Scientist: The target is a phage tail protein from Pseudomonas, with this sequence: MNNIDWSQLRKAEDIKAETEASRLAPLIAAETQWAEQERKFAGEQLEAIEDGESVAGTEREWRDYRTQVRAWKLGAAGYPDSNLRPARPI

The starting antibody Fv, with its heavy chain (HC) and light chain (LC) each numbered sequentially, is: VH: EVQLVQSGAEVKKPGESLKISCKGSGYTSTNGVVGWVRQMPGKGLEWMGYIILNKDVARYSEKFKVQVTISADKSISTAYLQWSSLKASDTAMYYCARNRNPLSKMFHLDVWGQGTLVTVSS VL: DIVMTQTPLSLSVTPGQPASISCRSSQSLSFLGVNNFLHWYLQKPGQSPQLLIYEVSNRASGVPDRFSGSGSGTDFTLKISRVEAEDVGVYYCMQILLEPYTFGQGTKVEIK

Predicted complex (target, then binder):
């Protein structure tokens, strides 16, 4: 009678999970850095609009963009694919 | 406020094409996703995929990637699920769903359409 | 694919009694210190699914406080402190850590 070694099955799953984390971690780090920079940039655009400067995009568009950038994290649709990042107002 | 209204029930034969719709009411002036979920008769829920509206990009569960096309027409707030050649095994209830706030942080579907029953029989 | 396994698959409850539904994932849903990639849905008879609990433990809008969710890693639980007639239906857990997103097979809750 062949006994299934359940400990070996769990070890394989653990190795797969660790490999996937190693693959995803640098992507997540890059997207986190990008999102932080963009949140700051959107805030600067909103300040410029408040100051009466000419800026591409409306106040509402920049507020929405900043919200989308704050939501750009693991669990968001398309994350962490950089091609699917929120796009700045034009 | 936000509602999803799906097209009516369909009775089709194997080999026929079909495109069902999911129309949002209320304004979605910006981004979000519309997801599609299958429920075979007497079975549980299966995530099929979604479309990211502002990117016009669909992503699929591998199981469904070859079998269906997910698309949208943002000008009329409508998402679509389409088959080029139906099979009897496509008989199911199909739901569309989306997040109520299109700026939402995490993928969770809190607005659901009423479902479209698709029956494929010889 | 991450497999979500619910137990029990069917539950018959006397009104006013508690109910507990377990959801186990084939791999940890904790990733880089974040543990919120699980939702619960309820599908009442003849209706579309509805969001019940999001991010493990947060009740969706309009959901009574007799519903609670908990868990981490691979083990998650939905509890109903006092089951009412309106609570009948099929309960599904759903993981949203990795695509393809997956549902559990469902737990049918009935009144005795």
């Amino acid at each position: 009678m062949n006994n299934i070694d359940w400990s070996q099955l769990r070890k394989a799953e653990d190795i797969k999970a660790e490999t996937e984390a190693s693959r995803l971690a640098p992507l997540i780090a890059a997207e986190t850095q990008w999102a932080e920079q963009e949140r700051k940039f959107a805030g600067e655009q909103l300040e410029a609009i408040e100051d009466g400067e000419s800026v591409a995009g409306t106040e509402r568009e920049w507020r929405d963009y900043r919200t989308q950038v704050r939501a750009w994290k693991l669990g968001a649709a398309g994350y962490p694919d950089s091609n699917l990042r929120p796009a700045r107002p034009i | 406020e936000v509602q999803l209204v799906q097209s009516g029930a369909e009775v089709k034969k194997p080999g026929e094409s079909l495109k069902i719709s999911c129309k949002g009411s209320g304004y979605t002036s910006t981004n979000g996703v519309v997801g599609w979920v299958r429920q075979m008769p007497g079975k549980g829920l299966e995530w099929m995929g979604y479309i990211i509206l502002n990117k016009d990009v669909a992503r699929y569960s591998e199981k469904f990637k070859v079998q269906v096309t997910i698309s949208a027409d943002k000008s009329i707030s409508t998402a679509y699920l389409q088959w080029s050649s139906l099979k009897a095994s496509d008989t199911a209830m199909y739901y569309c769903a989306r997040n109520r706030n299109p700026l939402s942080k995490m993928f969770h579907l809190d607005v659901w359409g009423q479902g479209t029953l698709v029956t494929v029989s010889s | 694919d991450i497999v979500m396994t619910q137990t029990p698959l069917s539950l018959s409850v006397t009104p006013g009694q508690p109910a507990s539904i377990s959801c186990r994932s084939s791999q940890s849903l904790s990733f880089l210190g974040v543990n919120n990639f699980l939702h619960w849905y309820l599908q009442k008879p003849g209706q579309s699914p509805q969001l019940l609990i999001y991010e493990v433990s947060n009740r969706a809008s309009g959901v009574p406080d007799r519903f609670s969710g908990s868990g981490s890693g691979t083990d998650f639980t939905l509890k109903i402190s006092r089951v009412e007639a309106e609570d009948v239906g099929v309960y599904y857990c759903m993981q949203i850590l990795l695509e393809p997103y997956t549902f559990g097979q469902g737990t049918k809750v009935e009144i005795k």

Colleague: Every structure and outcome here is computed rather than measured, with each effect judged by comparing how the predicted interfaces score.

Scientist: What does HC Y50R + LC Y101R do in the first step?

Colleague: It is predicted to be strongly deleterious. HC Y50 rests against target A77 and hydrogen-bonds to the G78 backbone, while LC Y101 only grazes target G75. With the arginines, the complex cannot be placed reliably. Flexible, charged side chains may suit this patch of small residues poorly, but neither substitution can be blamed alone.

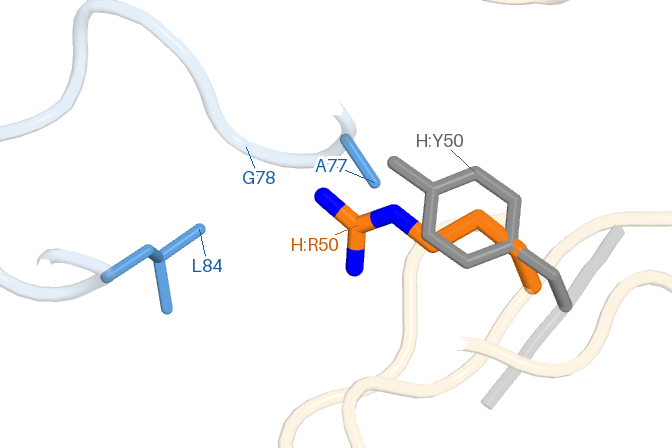
HC Y50R is shown near target A77, G78 and L84, with the old side chain gray, the new one orange and target residues blue. Throughout, dashed lines are the polar contacts of just the one model drawn; the text counts only contacts that most of the models share.

Scientist: Back on the starting design, what about HC I52H + HC S104V?

Colleague: That is inferior by the score. HC I52 makes nonpolar contact with target A77 and L84, and HC S104 just reaches target A71. The variant has no dependable pose, so it is only an inference that polar histidine fits the greasy surface less well.

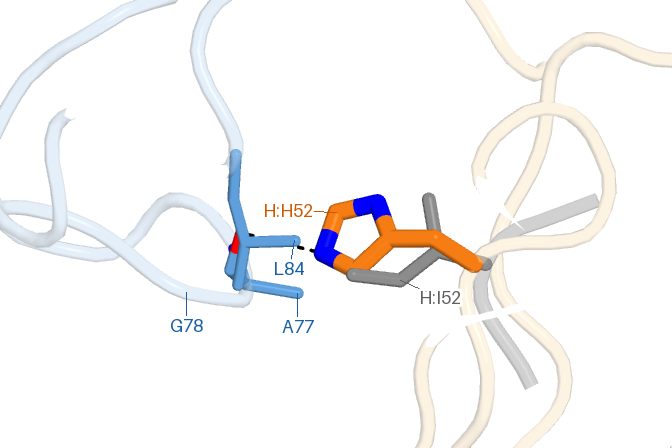
HC I52H is shown with target A77, G78 and L84.

Scientist: And HC K55D + HC R59H, both in CDR-H2?

Colleague: They are predicted to weaken binding greatly. HC K55 lies against target L84 and hydrogen-bonds to the R85 backbone, while HC R59 skims target G78, D81 and L84. The loop becomes more negative, which could be unwelcome near target D81, though there is no trustworthy pose to check.

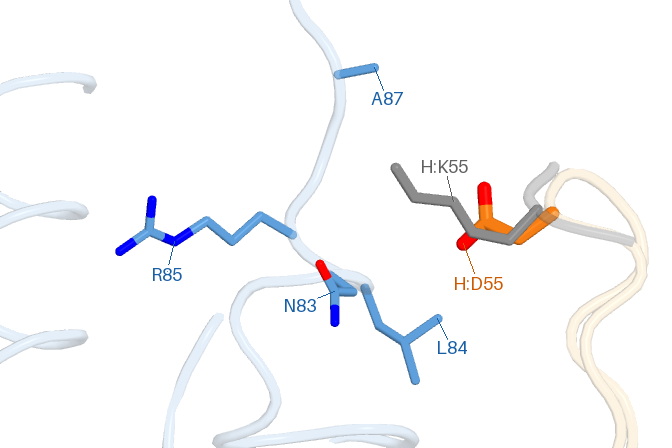
HC K55D is shown with target N83, L84, R85 and A87.

Scientist: How does HC I52V + HC S104Y fare?

Colleague: It is predicted to be neutral, so the starting design stays. The shorter valine keeps target L84 but loses A77, while the tyrosine reaches target T67 and A71 on a helix. The loss and gain may cancel.

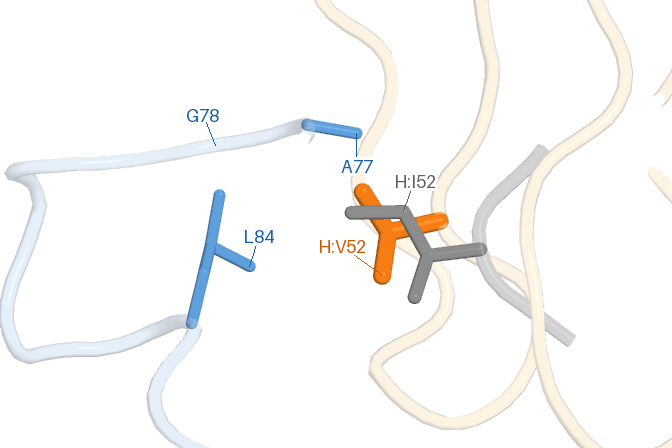
HC I52V is shown with target A77, G78 and L84.

Scientist: What happens with HC S104T + HC K105L in CDR-H3?

Colleague: This step is predicted to be beneficial and becomes the best design so far. Threonine, with its extra methyl group, makes fuller contact with target A71. HC K105 had touched A71 too; the leucine instead meets target A76 and forms a backbone-to-backbone hydrogen bond with A77. HC M106 also gains target A76. Less polar side chains plausibly suit these alanines, though the two substitutions share the credit.

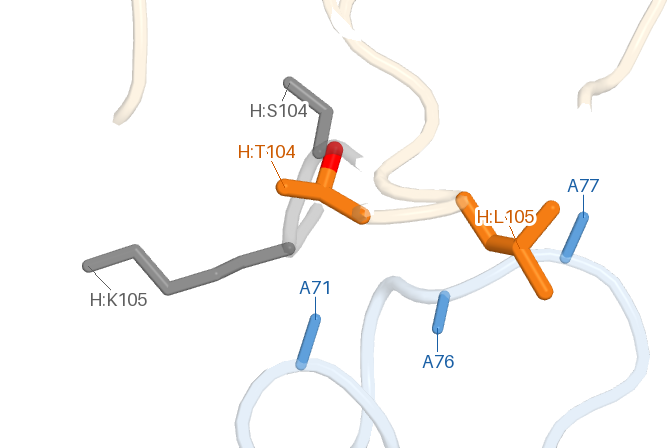
HC S104T + HC K105L is shown with target A71, A76 and A77, the old binder laid onto the new pose.

Scientist: With those carried forward, what does LC Y101H do?

Colleague: It is computed to make little difference and is not kept. This CDR-L3 tyrosine only brushes target A76, and histidine makes no lasting contact, so there seems little to lose.

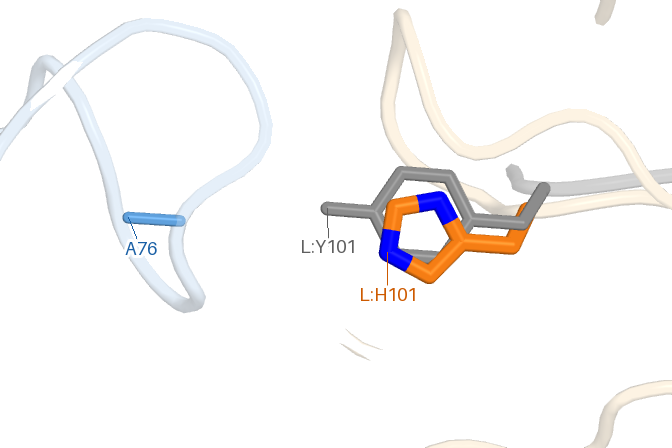
LC Y101H is shown with target A76.

Scientist: What about HC K55E + HC L103Y?

Colleague: That variant is expected to be a much weaker binder. Beforehand, HC K55 holds target L84 and R85, and HC L103 leans on target D64 and T67. Afterward, no reliable pose emerges. An acid at HC 55 again accompanies a large drop, but the bulky tyrosine could also be responsible.

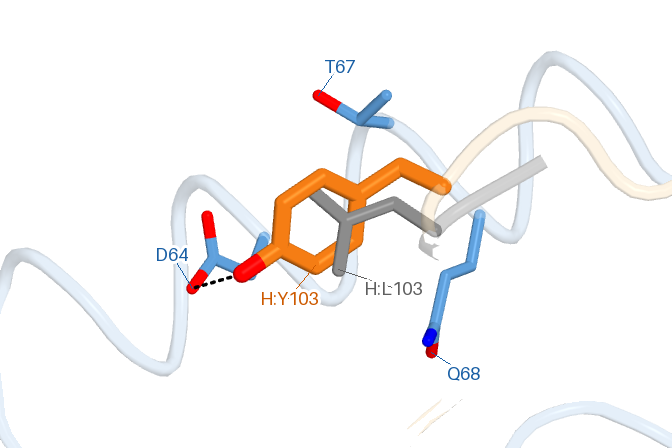
HC L103Y is shown with target D64, T67 and Q68.

Scientist: In CDR-L1, how does LC F37H compare?

Colleague: It is level by the score, so phenylalanine stays. Contact with target L74 and G75 gives way to a hydrogen bond to the L74 backbone. HC M106 loses target A76, and LC L32 loses target I28. The new bond may offset the lost packing.

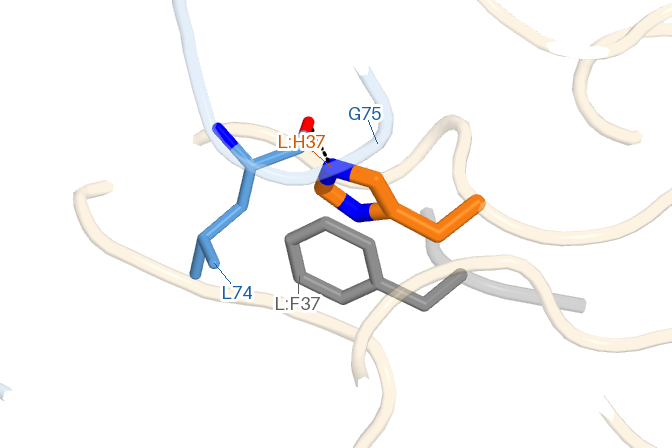
LC F37H is shown with target L74 and G75.

Scientist: And HC K55Y + HC L103S?

Colleague: The pair is computed to be unfavorable. Tyrosine preserves the contact with target L84 and the bond to the R85 backbone, and also lies against R85. Serine keeps target D64 but loses T67, and LC L97 loses target L74. Those losses may outweigh what tyrosine adds.

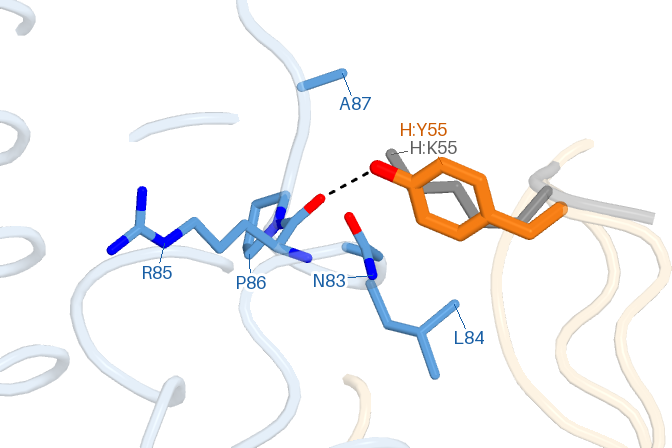
HC K55Y is shown with target N83, L84, R85, P86 and A87.

Scientist: What does HC R59W do alone?

Colleague: It is predicted to weaken binding. Arginine's faint contacts with target G78, D81 and L84 disappear, and tryptophan finds no stable partner. HC L105 gains target A71, while HC M106 loses target A76. A positive charge near target D81 may matter more than such light contact suggests.

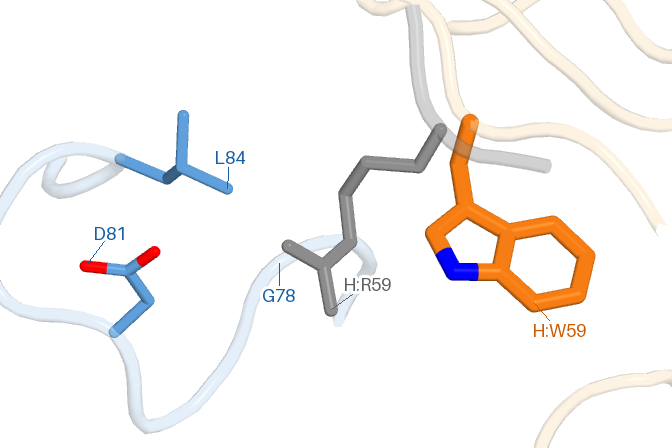
HC R59W is shown with target G78, D81 and L84.

Scientist: What comes of HC K55H + HC L103P?

Colleague: It is superior by the score and is now the best design so far. Histidine retains target L84 and the R85 backbone bond, adding another to the N83 backbone. HC 103 gives up target D64 and T67, and its backbone hydrogen-bonds to target Q68. HC P102 takes over D64 and T67, and HC T104 gains Q68, although LC L97 loses target L74. Adjacent prolines may stiffen CDR-H3 into a shape that fits the helix, but their effect cannot be separated from histidine's.

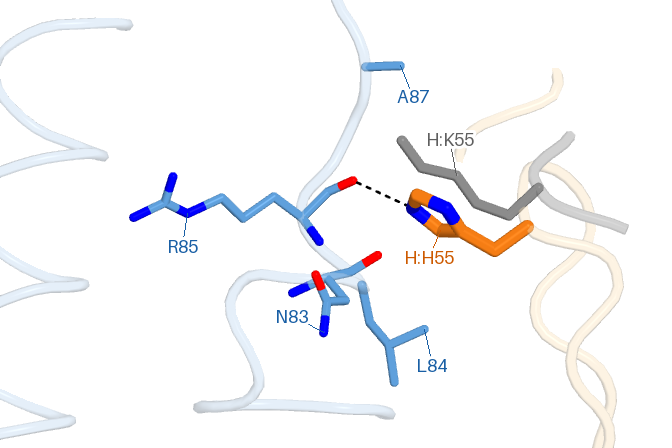
HC K55H is shown with target N83, L84, R85 and A87.

Scientist: Building on that, what about HC S29F + HC N101Q?

Colleague: This step is predicted to be deleterious. HC S29, in CDR-H1, hydrogen-bonds to target Q68, which a phenylalanine side chain cannot do. HC 101 has no persistent contact either way. Still, HC P102 loses target D64, HC P103 its bond to target Q68, and HC L105 its contact with target W72, suggesting that CDR-H3 is disturbed.

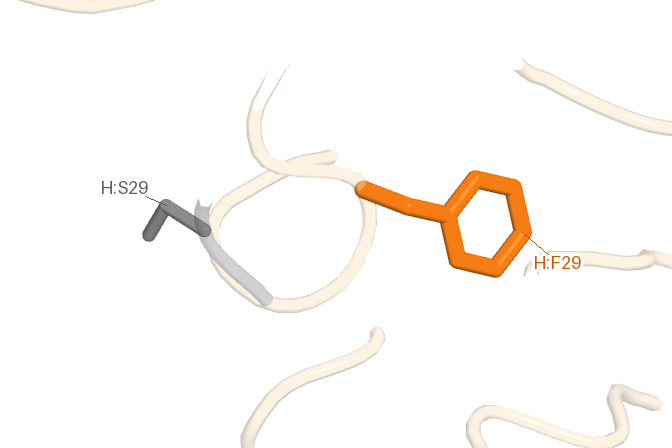
HC S29F is shown with the old binder laid onto the new pose and no target residue close enough to draw.

Scientist: How does HC R59W + HC P102N turn out?

Colleague: It is far inferior by the score. Tryptophan makes closer contact with target L84 than arginine did, but asparagine loses target D64 and hardly reaches T67. The pose shifts: HC P103 and HC T104 lose target Q68, and HC V33 loses target A77. New contacts from HC Y27 to target R60 and LC L32 to target L74 apparently do not compensate.

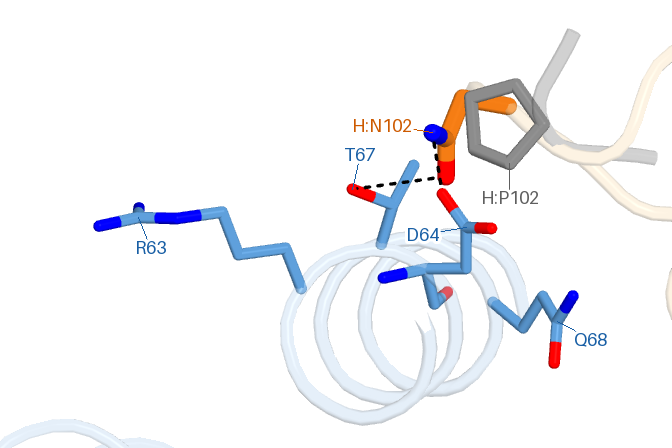
HC P102N is shown with target R63, D64, T67 and Q68.

Scientist: And HC V57L + HC P102Q?

Colleague: That is computed to be highly unfavorable. Leucine meets target L84 as valine did, but glutamine lets go of target D64 and T67, and HC T104 loses target Q68 and A71. Both replacements of HC P102 loosen neighboring contacts, suggesting that its ring shapes the loop, though each comes with a second substitution.

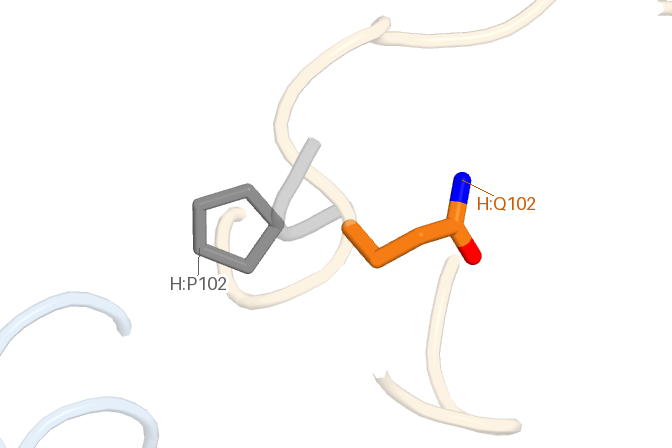
HC P102Q is shown with the old binder laid onto the new pose and no target residue near enough to draw.

Scientist: What is the effect of HC N54G?

Colleague: A weaker binder is expected. This CDR-H2 asparagine only grazes target A87, and glycine has no steady contact. Elsewhere, HC P102 loses target T67, and HC T104 loses target Q68 and A71. Added flexibility might be responsible, but the local contacts do not explain it.

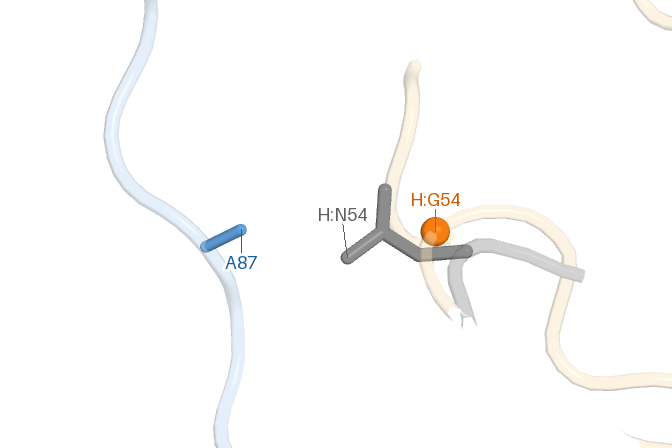
HC N54G is shown with target A87.

Scientist: What about HC I52A + HC T104N?

Colleague: Together they are predicted to be deleterious. Alanine loses target A77 and scarcely reaches L84, while asparagine keeps only a trace of threonine's contact with target Q68 and A71. HC P102 also loses target D64, and HC M106 loses target K73. Both substitutions remove nonpolar surface, which probably loosens the fit.

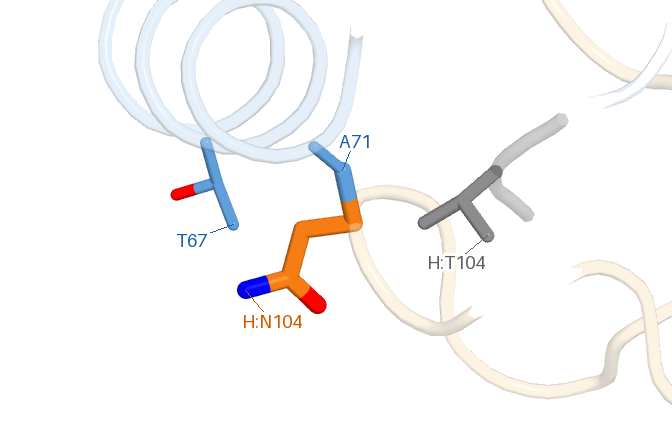
HC T104N is shown with target T67 and A71, the old binder laid onto the new pose.

Scientist: How does LC F37L fare?

Colleague: It is predicted to strengthen binding and becomes the best design so far. Leucine touches target L74 and G75 just as phenylalanine did, so the contacts do not explain the gain. A smaller aliphatic side chain may simply fit there more comfortably.

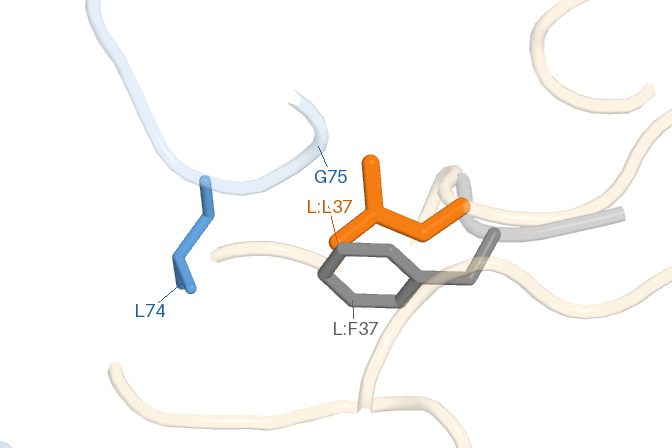
LC F37L is shown with target L74 and G75.

Scientist: From there, what does HC M106L + LC E99Y do?

Colleague: It is predicted to be neutral and is not kept. Leucine retains target A71, K73 and A76 but loses G75, and tyrosine drops glutamate's slight contact with target G78. HC N31 gains target P86, and HC L105 gains packing against target A76 and A77. Against that, the hydrogen bonds from HC Y50 to target G78 and HC F107 to target G75 vanish, as does LC I96's contact with G75. The trade appears about even.

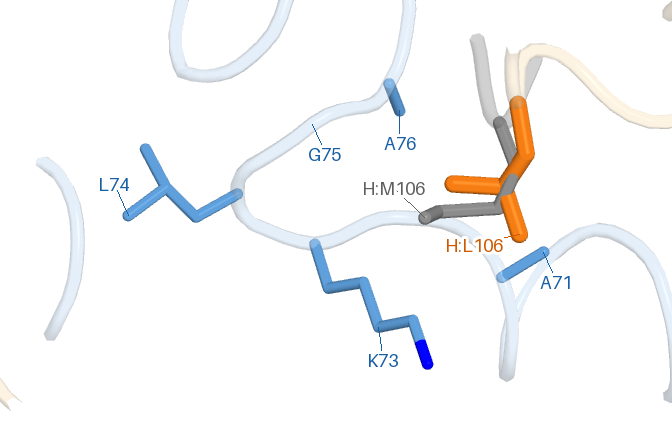
HC M106L is shown with target A71, K73, L74, G75 and A76.

Scientist: Which design is best overall?

Colleague: The one carrying HC K55H + HC L103P + HC S104T + HC K105L + LC F37L. It is far superior to the start by the score, and its predicted interface is moderately confident. Its sequence is: VH: EVQLVQSGAEVKKPGESLKISCKGSGYTSTNGVVGWVRQMPGKGLEWMGYIILNHDVARYSEKFKVQVTISADKSISTAYLQWSSLKASDTAMYYCARNRNPPTLMFHLDVWGQGTLVTVSS VL: DIVMTQTPLSLSVTPGQPASISCRSSQSLSFLGVNNLLHWYLQKPGQSPQLLIYEVSNRASGVPDRFSGSGSGTDFTLKISRVEAEDVGVYYCMQILLEPYTFGQGTKVEIK

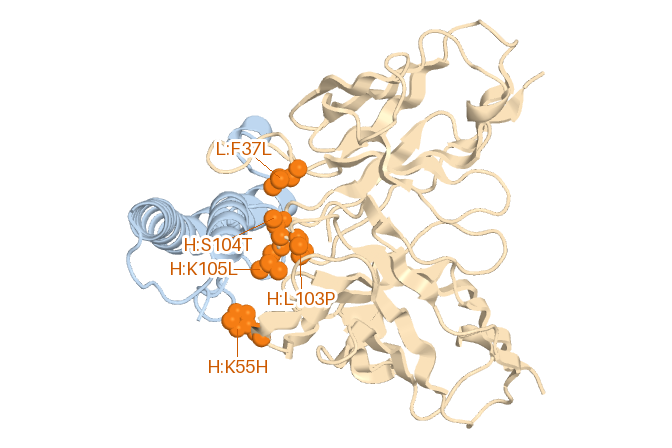
The final complex is shown with the target pale blue, the binder pale orange and side chains that differ from the start as orange spheres.

Scientist: So what does this target want from a binder?

Colleague: Along the target helix from D64 to A71, the predictions favor a compact, probably rigid CDR-H3, with prolines at HC 102 and 103 and threonine at HC 104. On the target loop from W72 to G78, they favor largely nonpolar side chains, namely HC Y50, HC L105, HC M106 and LC L37, with hydrogen bonds to the target backbone from HC Y50, L105 and F107. Around target L84, they favor branched hydrophobic residues at HC 52 and 57, plus histidine at HC 55 bonding to the target's N83 and R85 backbone.

They disfavor glycine at HC 54 and tryptophan at HC 59. On the less certain evidence of paired substitutions, they also argue against acids at HC 55, arginines at HC 50 and LC 101, alanine or histidine at HC 52, phenylalanine at HC 29, and giving up the proline at HC 102.